# Binder replacements against a thioredoxin family protein

The target was a thioredoxin family protein from Candidatus Epulonipiscium sp., possibly a single domain of it.

Target sequence: MMVQLQSWEELEEQLHIRGEQLILLYFTSQTCPVCHVLLPKVQELALAYPEVLAVHIDIEQVPKAQGTFMVFSAPTVVLLWDQKEILRRSTFIQVAEVEQYIKKYLFFTKDTKE

Starting minibinder: NKKEEKKRIARKILKAALEIADIIMERAKEKGYSPEERAKVKEILQKEADKLVDRFIEKIKKQ

A model of the two together, with the target as the first chain:
């Protein structure tokens, strides 16, 4: 499930407690029509992978997050693993590519006992 | 059990590689590389990390 970020402090807290968890950051702007068209596809991805913390960030509402991740255009997807950026895509985002990165990183971080 | 140990080792190596990439990026900024030059260096480092991940997955699956 993807959550709407309310404040920078909320994201900072999640980064501290998530460790090796994958975090998907989806940056949007209120004046970006493409962002709104893409949103359902990113929400579907987040539902398919509950192990991933998915965060929707409105850059006008939380400019500190935009600045911290140096987001220069919308839409932008940033994927973090162990608090480090492993993928960044802007403007023309292939959700299937984002999914491939999620699968790869879950493979070697996820317990295979199941 | 051996697969889980290989995964632990892979995670440790990947964390170290990503930390080294961060250090390289900080040094590029300190040396006055432009944002465009730093973006190119970051792209190269990300591609190398991608190759490392693919190699880990291949090795783990062969066992």

All structures and binding outcomes were computed, not measured.

## K7L/I57Q

Binder K7 hydrogen-bonded to the backbone of target F107 and K110, while I57 lay against target K104, F107 and F108. Introduced into the starting design, K7L/I57Q produced a large predicted loss in binding. L7 lacked both hydrogen bonds, and Q57 bonded to the K104 backbone but left F108. Leucine cannot donate side-chain hydrogen bonds, and glutamine probably suited the aromatic surface poorly.

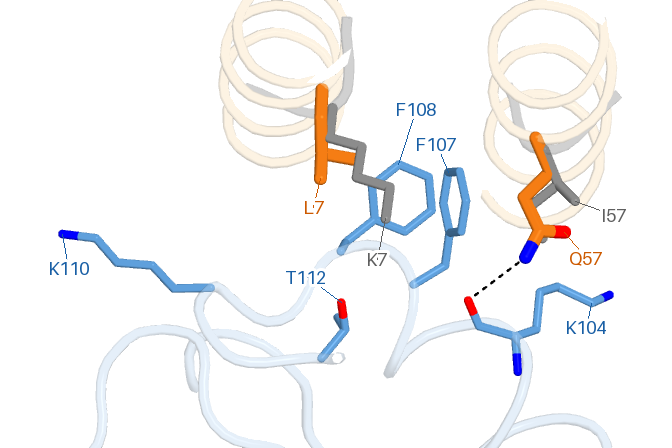
K7L/I57Q near target K104, F107, F108 and K110, with old side chains gray, new ones orange and target residues blue. Here and below, any dashes link polar atoms that lie close in one sampled model; the description keeps to bonds found in a majority of the models.

## E4N/I44K

Binder E4 hydrogen-bonded to target T112 but sat near the like-charged D111; I44 had no steady contact. E4N/I44K favored binding in the model and became the incumbent. N4 touched both target residues and kept the backbone bond to T112, while K44 stayed off the interface. Binder K7 gained a bond to T112, and D50 a salt bridge to target K104. Relief of charge repulsion plausibly helped, though neither replacement was tested alone.

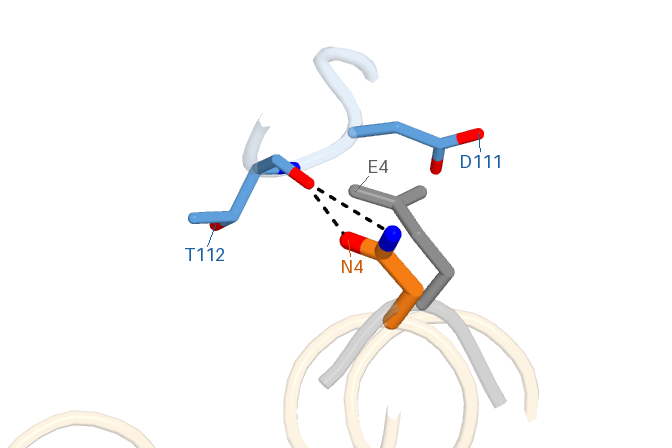
E4N beside target D111 and T112.

## R11W/I57Q

Binder R11 formed a salt bridge with target E20, bonded to the F108 backbone and touched W81, F108 and T109; I57 contacted target K104 and F107. The pair strongly destabilized the predicted complex. W11 touched only E20 and W81, and Q57 only F107. Binder K15 also lost its bridge to E20, so leaving that acid unpaired probably contributed.

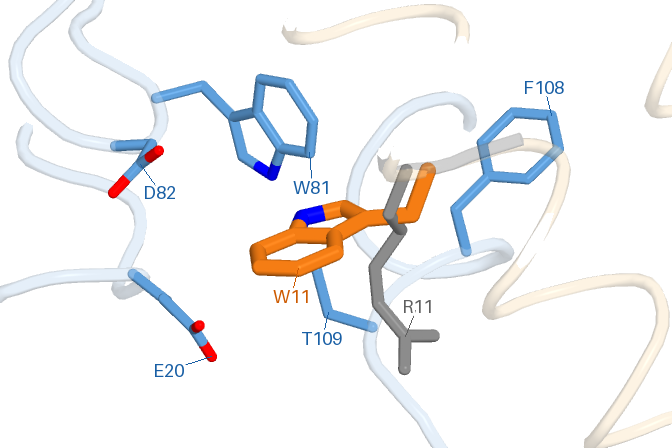
R11W among target E20, W81, F108 and T109.

## K42T/D50R

Binder K42 paired with target E85, and D50 with target K104 beside Y101. The predicted call was sharply reduced binding. No reliable pose emerged, but threonine would forfeit one salt bridge, and arginine would bring positive charge toward K104.

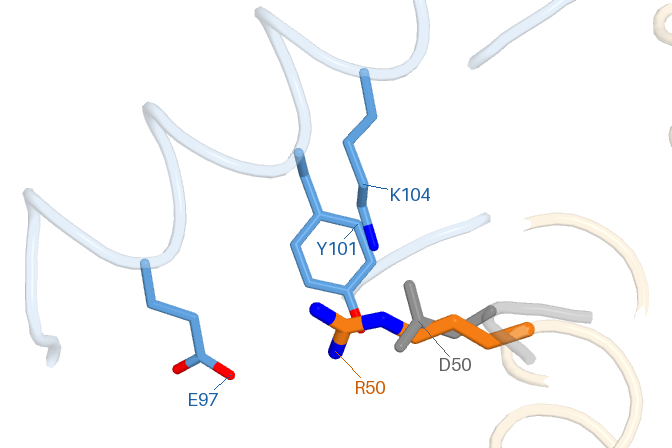
D50R, overlaid on the earlier design's pose, near target E97, Y101 and K104.

## N1D/R11A

Binder N1 bonded to the target T112 backbone, and R11 reached from target E20 to T109. This candidate underperformed the incumbent in predicted binding. D1 sat near the like-charged target E114, and A11 touched only W81. Repulsion and the lost reach of a long, basic side chain were both plausible costs.

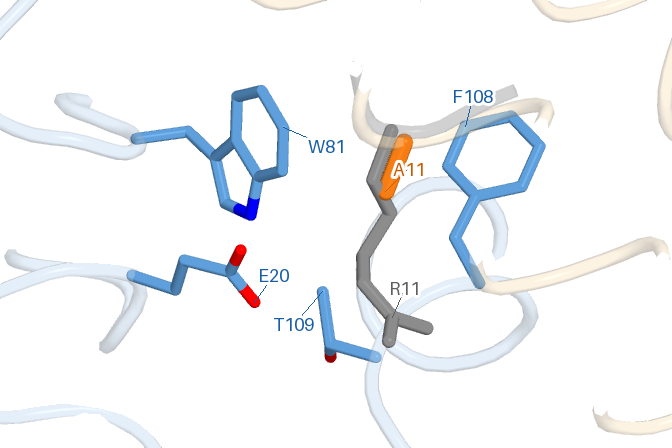
R11A with target E20, W81, F108 and T109.

## K7W/L18Y

Binder K7 bonded to target F107, K110 and T112, while L18 rested on target W81 and K84. In the incumbent, these replacements produced a large loss in computed binding. Y18 added contact with target I86 and a bond to Y105, but W7 merely lay against F107 and F108. Aromatic bulk apparently could not make up for lysine's hydrogen bonds.

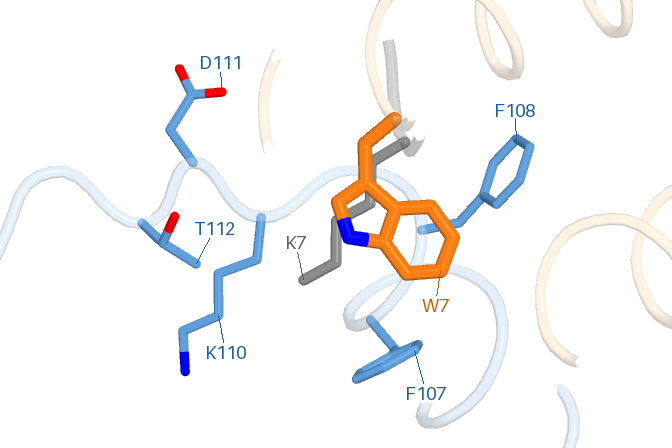
K7W near target F107, F108, K110 and T112.

## N4S/L18M

Binder N4 bonded to the target T112 backbone, and L18 contacted target W81 and K84. N4S/L18M disfavored binding in the model. M18 kept the same neighbors, S4 bonded to target D111 instead, and binder K7 lost its bond to T112. A looser hold on that target loop may have been responsible.

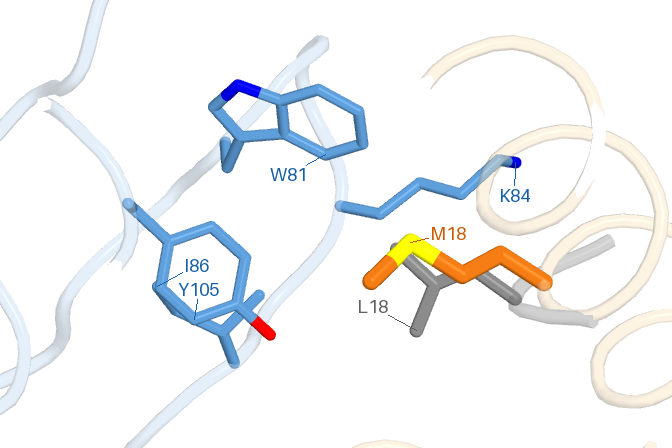
L18M with target W81, K84, I86 and Y105.

## N4H/I57R

Binder N4 touched target D111 and T112, and I57 touched target K104 and F107. The modelled complex was greatly destabilized. H4 had no steady partner, and binder L14 lost target F108. R57 reached F108, but its charge may have been unwelcome beside K104.

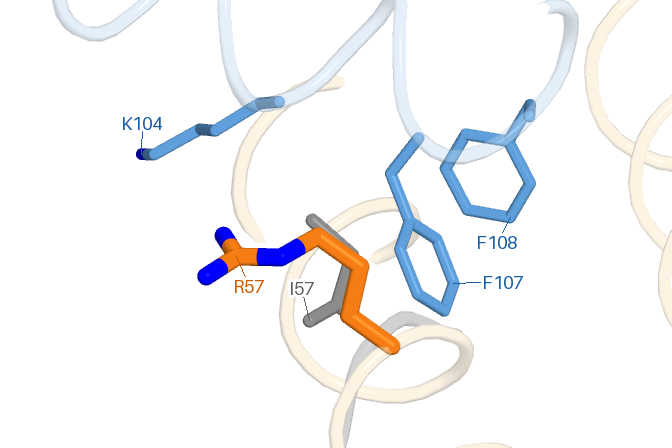
I57R against target K104, F107 and F108.

## N4K/L14A

Binder N4 bonded to target T112, while L14 nestled among target W81, Y105 and F108. The prediction was much weaker binding. A14 retained only W81, K4 touched only D111, and binder K7 lost its bonds to target K110 and T112. Alanine was probably too small to fill the aromatic cluster, and new contacts with target I86 and M70 did not compensate.

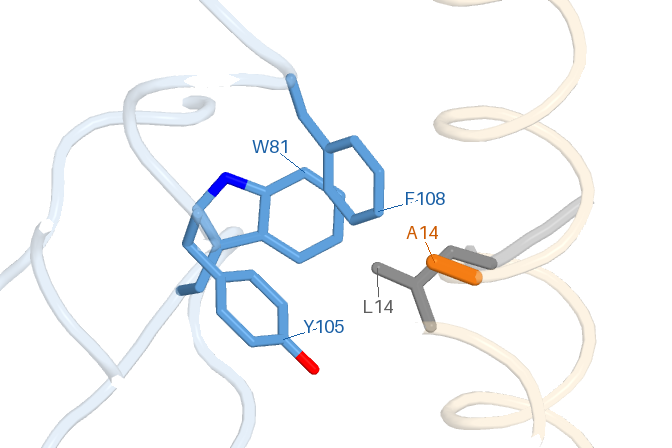
L14A among target W81, Y105 and F108.

## L18R/F56P

Binder L18 lay on target W81 and K84, and F56 on target F108. The candidate fell far short of the incumbent in predicted binding and had no trustworthy pose. Proline could have disrupted the binder's second helix, while arginine could have repelled K84.

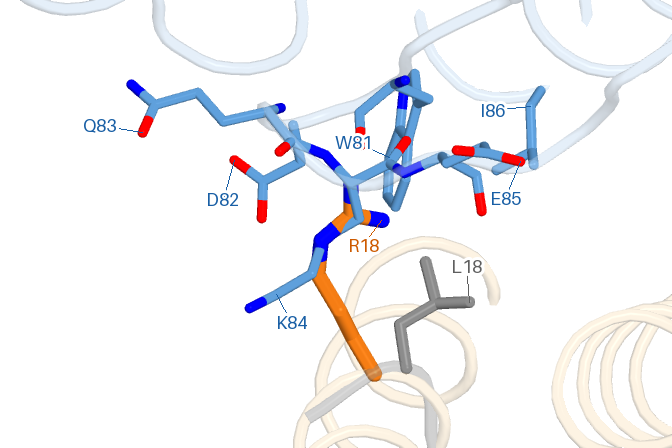
L18R, overlaid on the earlier design's pose, near target W81, K84 and I86.

## N1V/K15R

Binder N1 bonded to the target T112 backbone; K15 paired with target E20 and touched W81 and D82. Together the replacements produced a predicted loss in binding. R15 kept all of lysine's contacts, whereas V1 had no steady ones. This pointed toward the lost terminal bond, without isolating it.

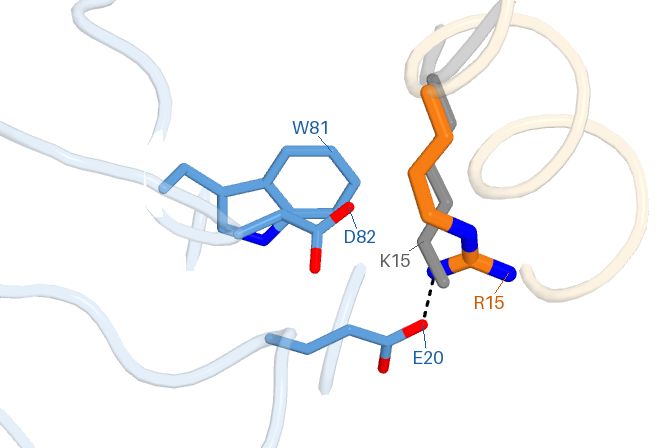
K15R beside target E20, W81 and D82.

## L18K/I57M

Binder L18 contacted target W81 and K84, while I57 contacted target K104 and F107. L18K/I57M strongly disfavored binding in the model. K18 traded W81 for I86, M57 traded F107 for F108, and binder D50 lost its bridge to K104. Both sites seemed to prefer their original branched, nonpolar side chains.

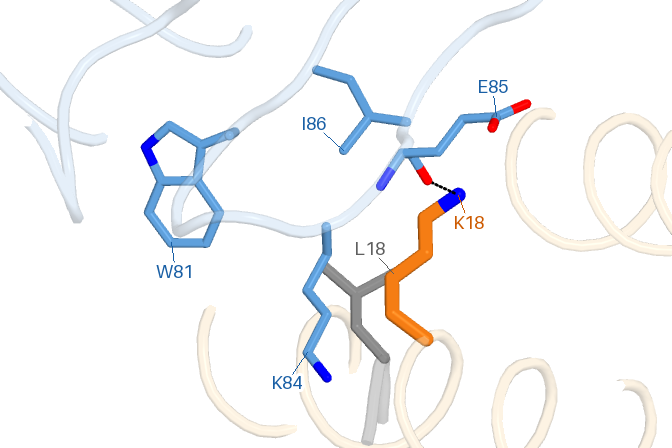
L18K near target W81, K84 and I86.

## N1Y/E19A

Binder N1 bonded to target T112, and E19 formed a salt bridge with target K84. The pair destabilized the computed complex. Y1 only grazed target E114, and A19 scarcely reached K84. Each gave up a polar interaction, so either could explain the decline.

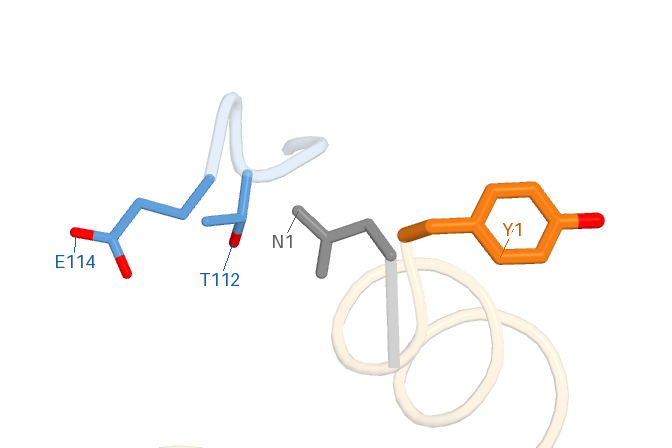
N1Y near target T112 and E114.

## D22E/V53N

Binder D22 paired with target K84, and V53 sat against target K104, Y105 and F108. The predicted call was greatly reduced binding, with no dependable pose. D22E preserved the charge, making a polar asparagine against the aromatic patch the likelier problem.

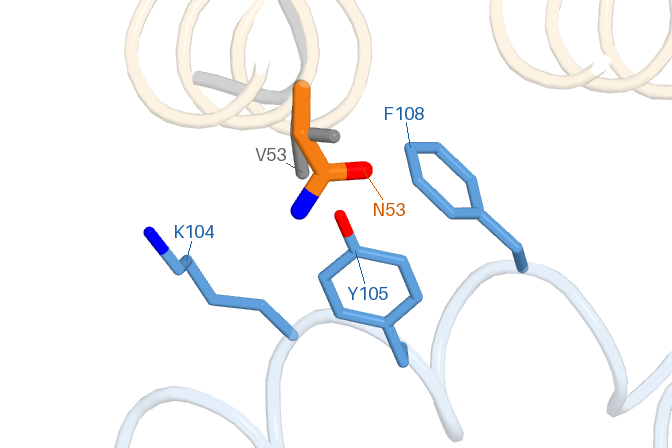
V53N, overlaid on the earlier design's pose, with target K104, Y105 and F108.

## D22E/D50E

Binder D22 and D50 formed salt bridges with target K84 and K104, respectively. This candidate performed like the incumbent in predicted binding and was not carried forward. E22 touched K84 without bridging, while E50 kept its bridge and added a bond to target Y101. The longer acids seemed tolerable, which further implicated V53N in the previous candidate.

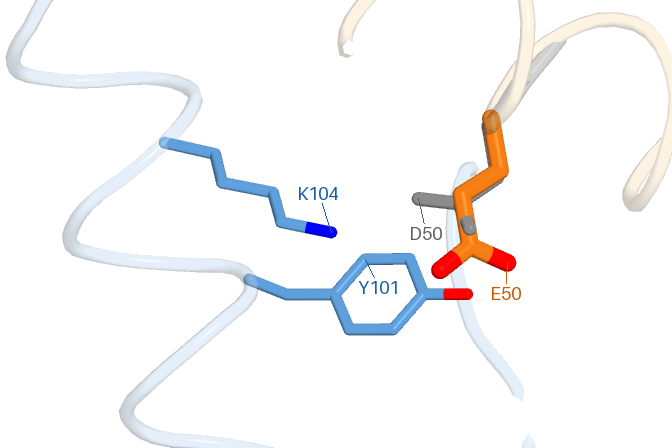
D50E beside target Y101 and K104.

## R11K/A39I

Binder R11 contacted target E20, W81, F108 and T109, whereas A39 had no steady partner. R11K/A39I produced a predicted gain in binding and became the incumbent. K11 kept the salt bridge and packing but lost the F108 backbone bond. I39 reached target M70, F72 and R88; binder E36 also met F72, and Q46 bonded to the R88 backbone. The larger nonpolar side chain probably extended the interface, although its contribution was not isolated.

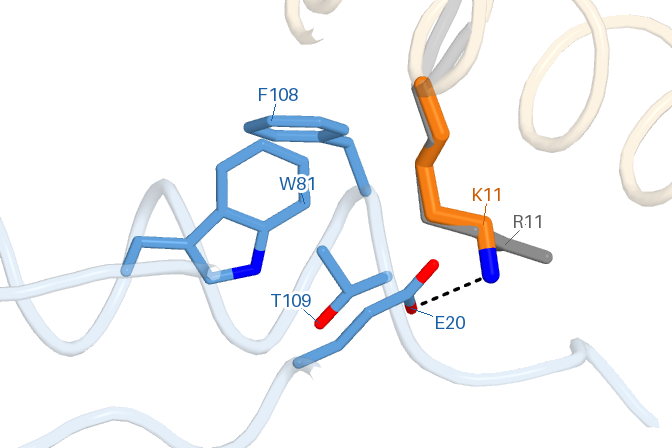
R11K with target E20, W81, F108 and T109.

## N1S/Q46K

Binder N1 bonded to the backbone of target T112 and E114. Q46 bonded to target E85 and the R88 backbone, and touched I86 and L87. N1S/Q46K disfavored binding in the model. S1 made no steady contact, and K46 bridged to E85 but lost the backbone bond and sat near the like-charged R88. Binder I39 lost R88 too, suggesting that the new salt bridge came at the expense of local fit.

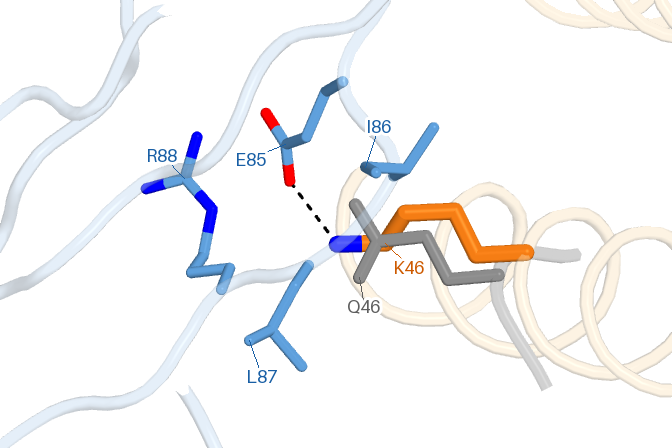
Q46K along target E85, I86, L87 and R88.

## D22V/Q46K

Binder D22 paired with target K84, and Q46 lay along target E85 through R88. The predicted complex was severely destabilized, and the binder could not be placed reliably. Since Q46K had allowed a pose before, replacing the acid near K84 with valine may have compounded its cost.

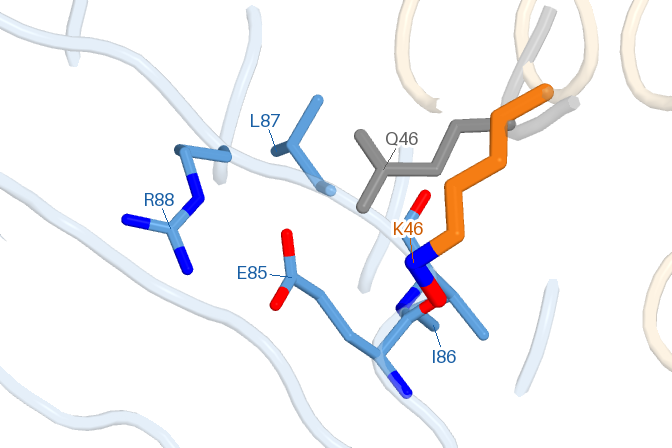
Q46K with target E85 through R88.

## E43N/Q46K

Binder E43 only brushed target R88, while Q46 bonded to that residue's backbone. Predicted binding was greatly reduced. N43 had no steady contact, K46 again sat between target E85 and R88, and binder D50 lost its bridge to target K104. Removing a nearby acid may have worsened repulsion from R88, though the contacts did not fully explain so large a drop.

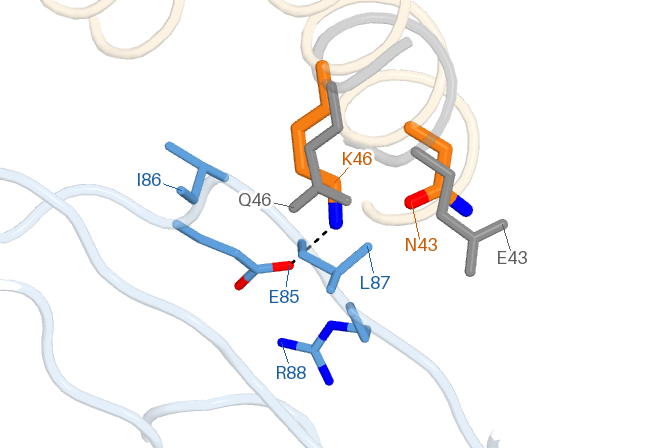
E43N/Q46K near target E85, I86, L87 and R88.

## The final design and the target's preferences

The best design carried E4N/R11K/A39I/I44K. It was predicted to bind far better than the start, with a confidently modelled interface.

Final sequence: NKKNEKKRIAKKILKAALEIADIIMERAKEKGYSPEERIKVKEKLQKEADKLVDRFIEKIKKQ

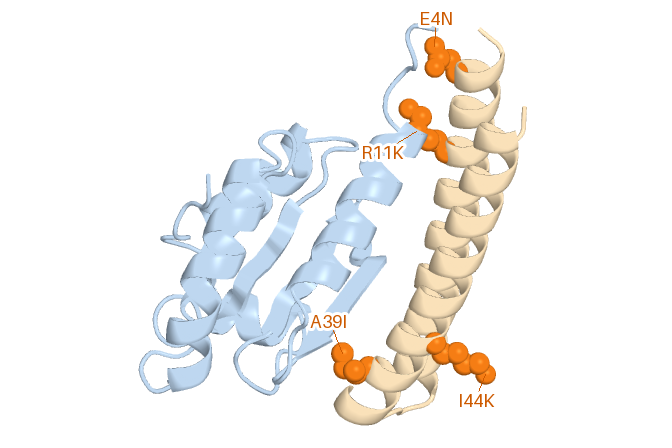
The final complex, with the target pale blue, the binder pale orange and side chains that differ from the start as orange spheres.

Because replacements came in pairs, preferences at single positions remained inferences. The predictions favored branched, nonpolar side chains at binder L14, L18, V53 and I57, covering target W81, Y105, F107 and F108, with I39 extending onto target M70 and F72.

Around that core, they favored long, basic residues at binder 11 and 15 for target E20, and acids at binder 19, 22 and 50 for target K84 and K104. Binder N1, N4 and K7 supplied hydrogen bonds to the target's C-terminal stretch, and neutral Q46 suited the strand carrying both target E85 and R88.

The predictions argued against shrinking the core or making it polar, trading K7's hydrogen bonds for bulk, and putting proline in a helix. They also argued against placing like charges together, particularly binder acids near target D111 and E114 or added bases near target K84, R88 and K104.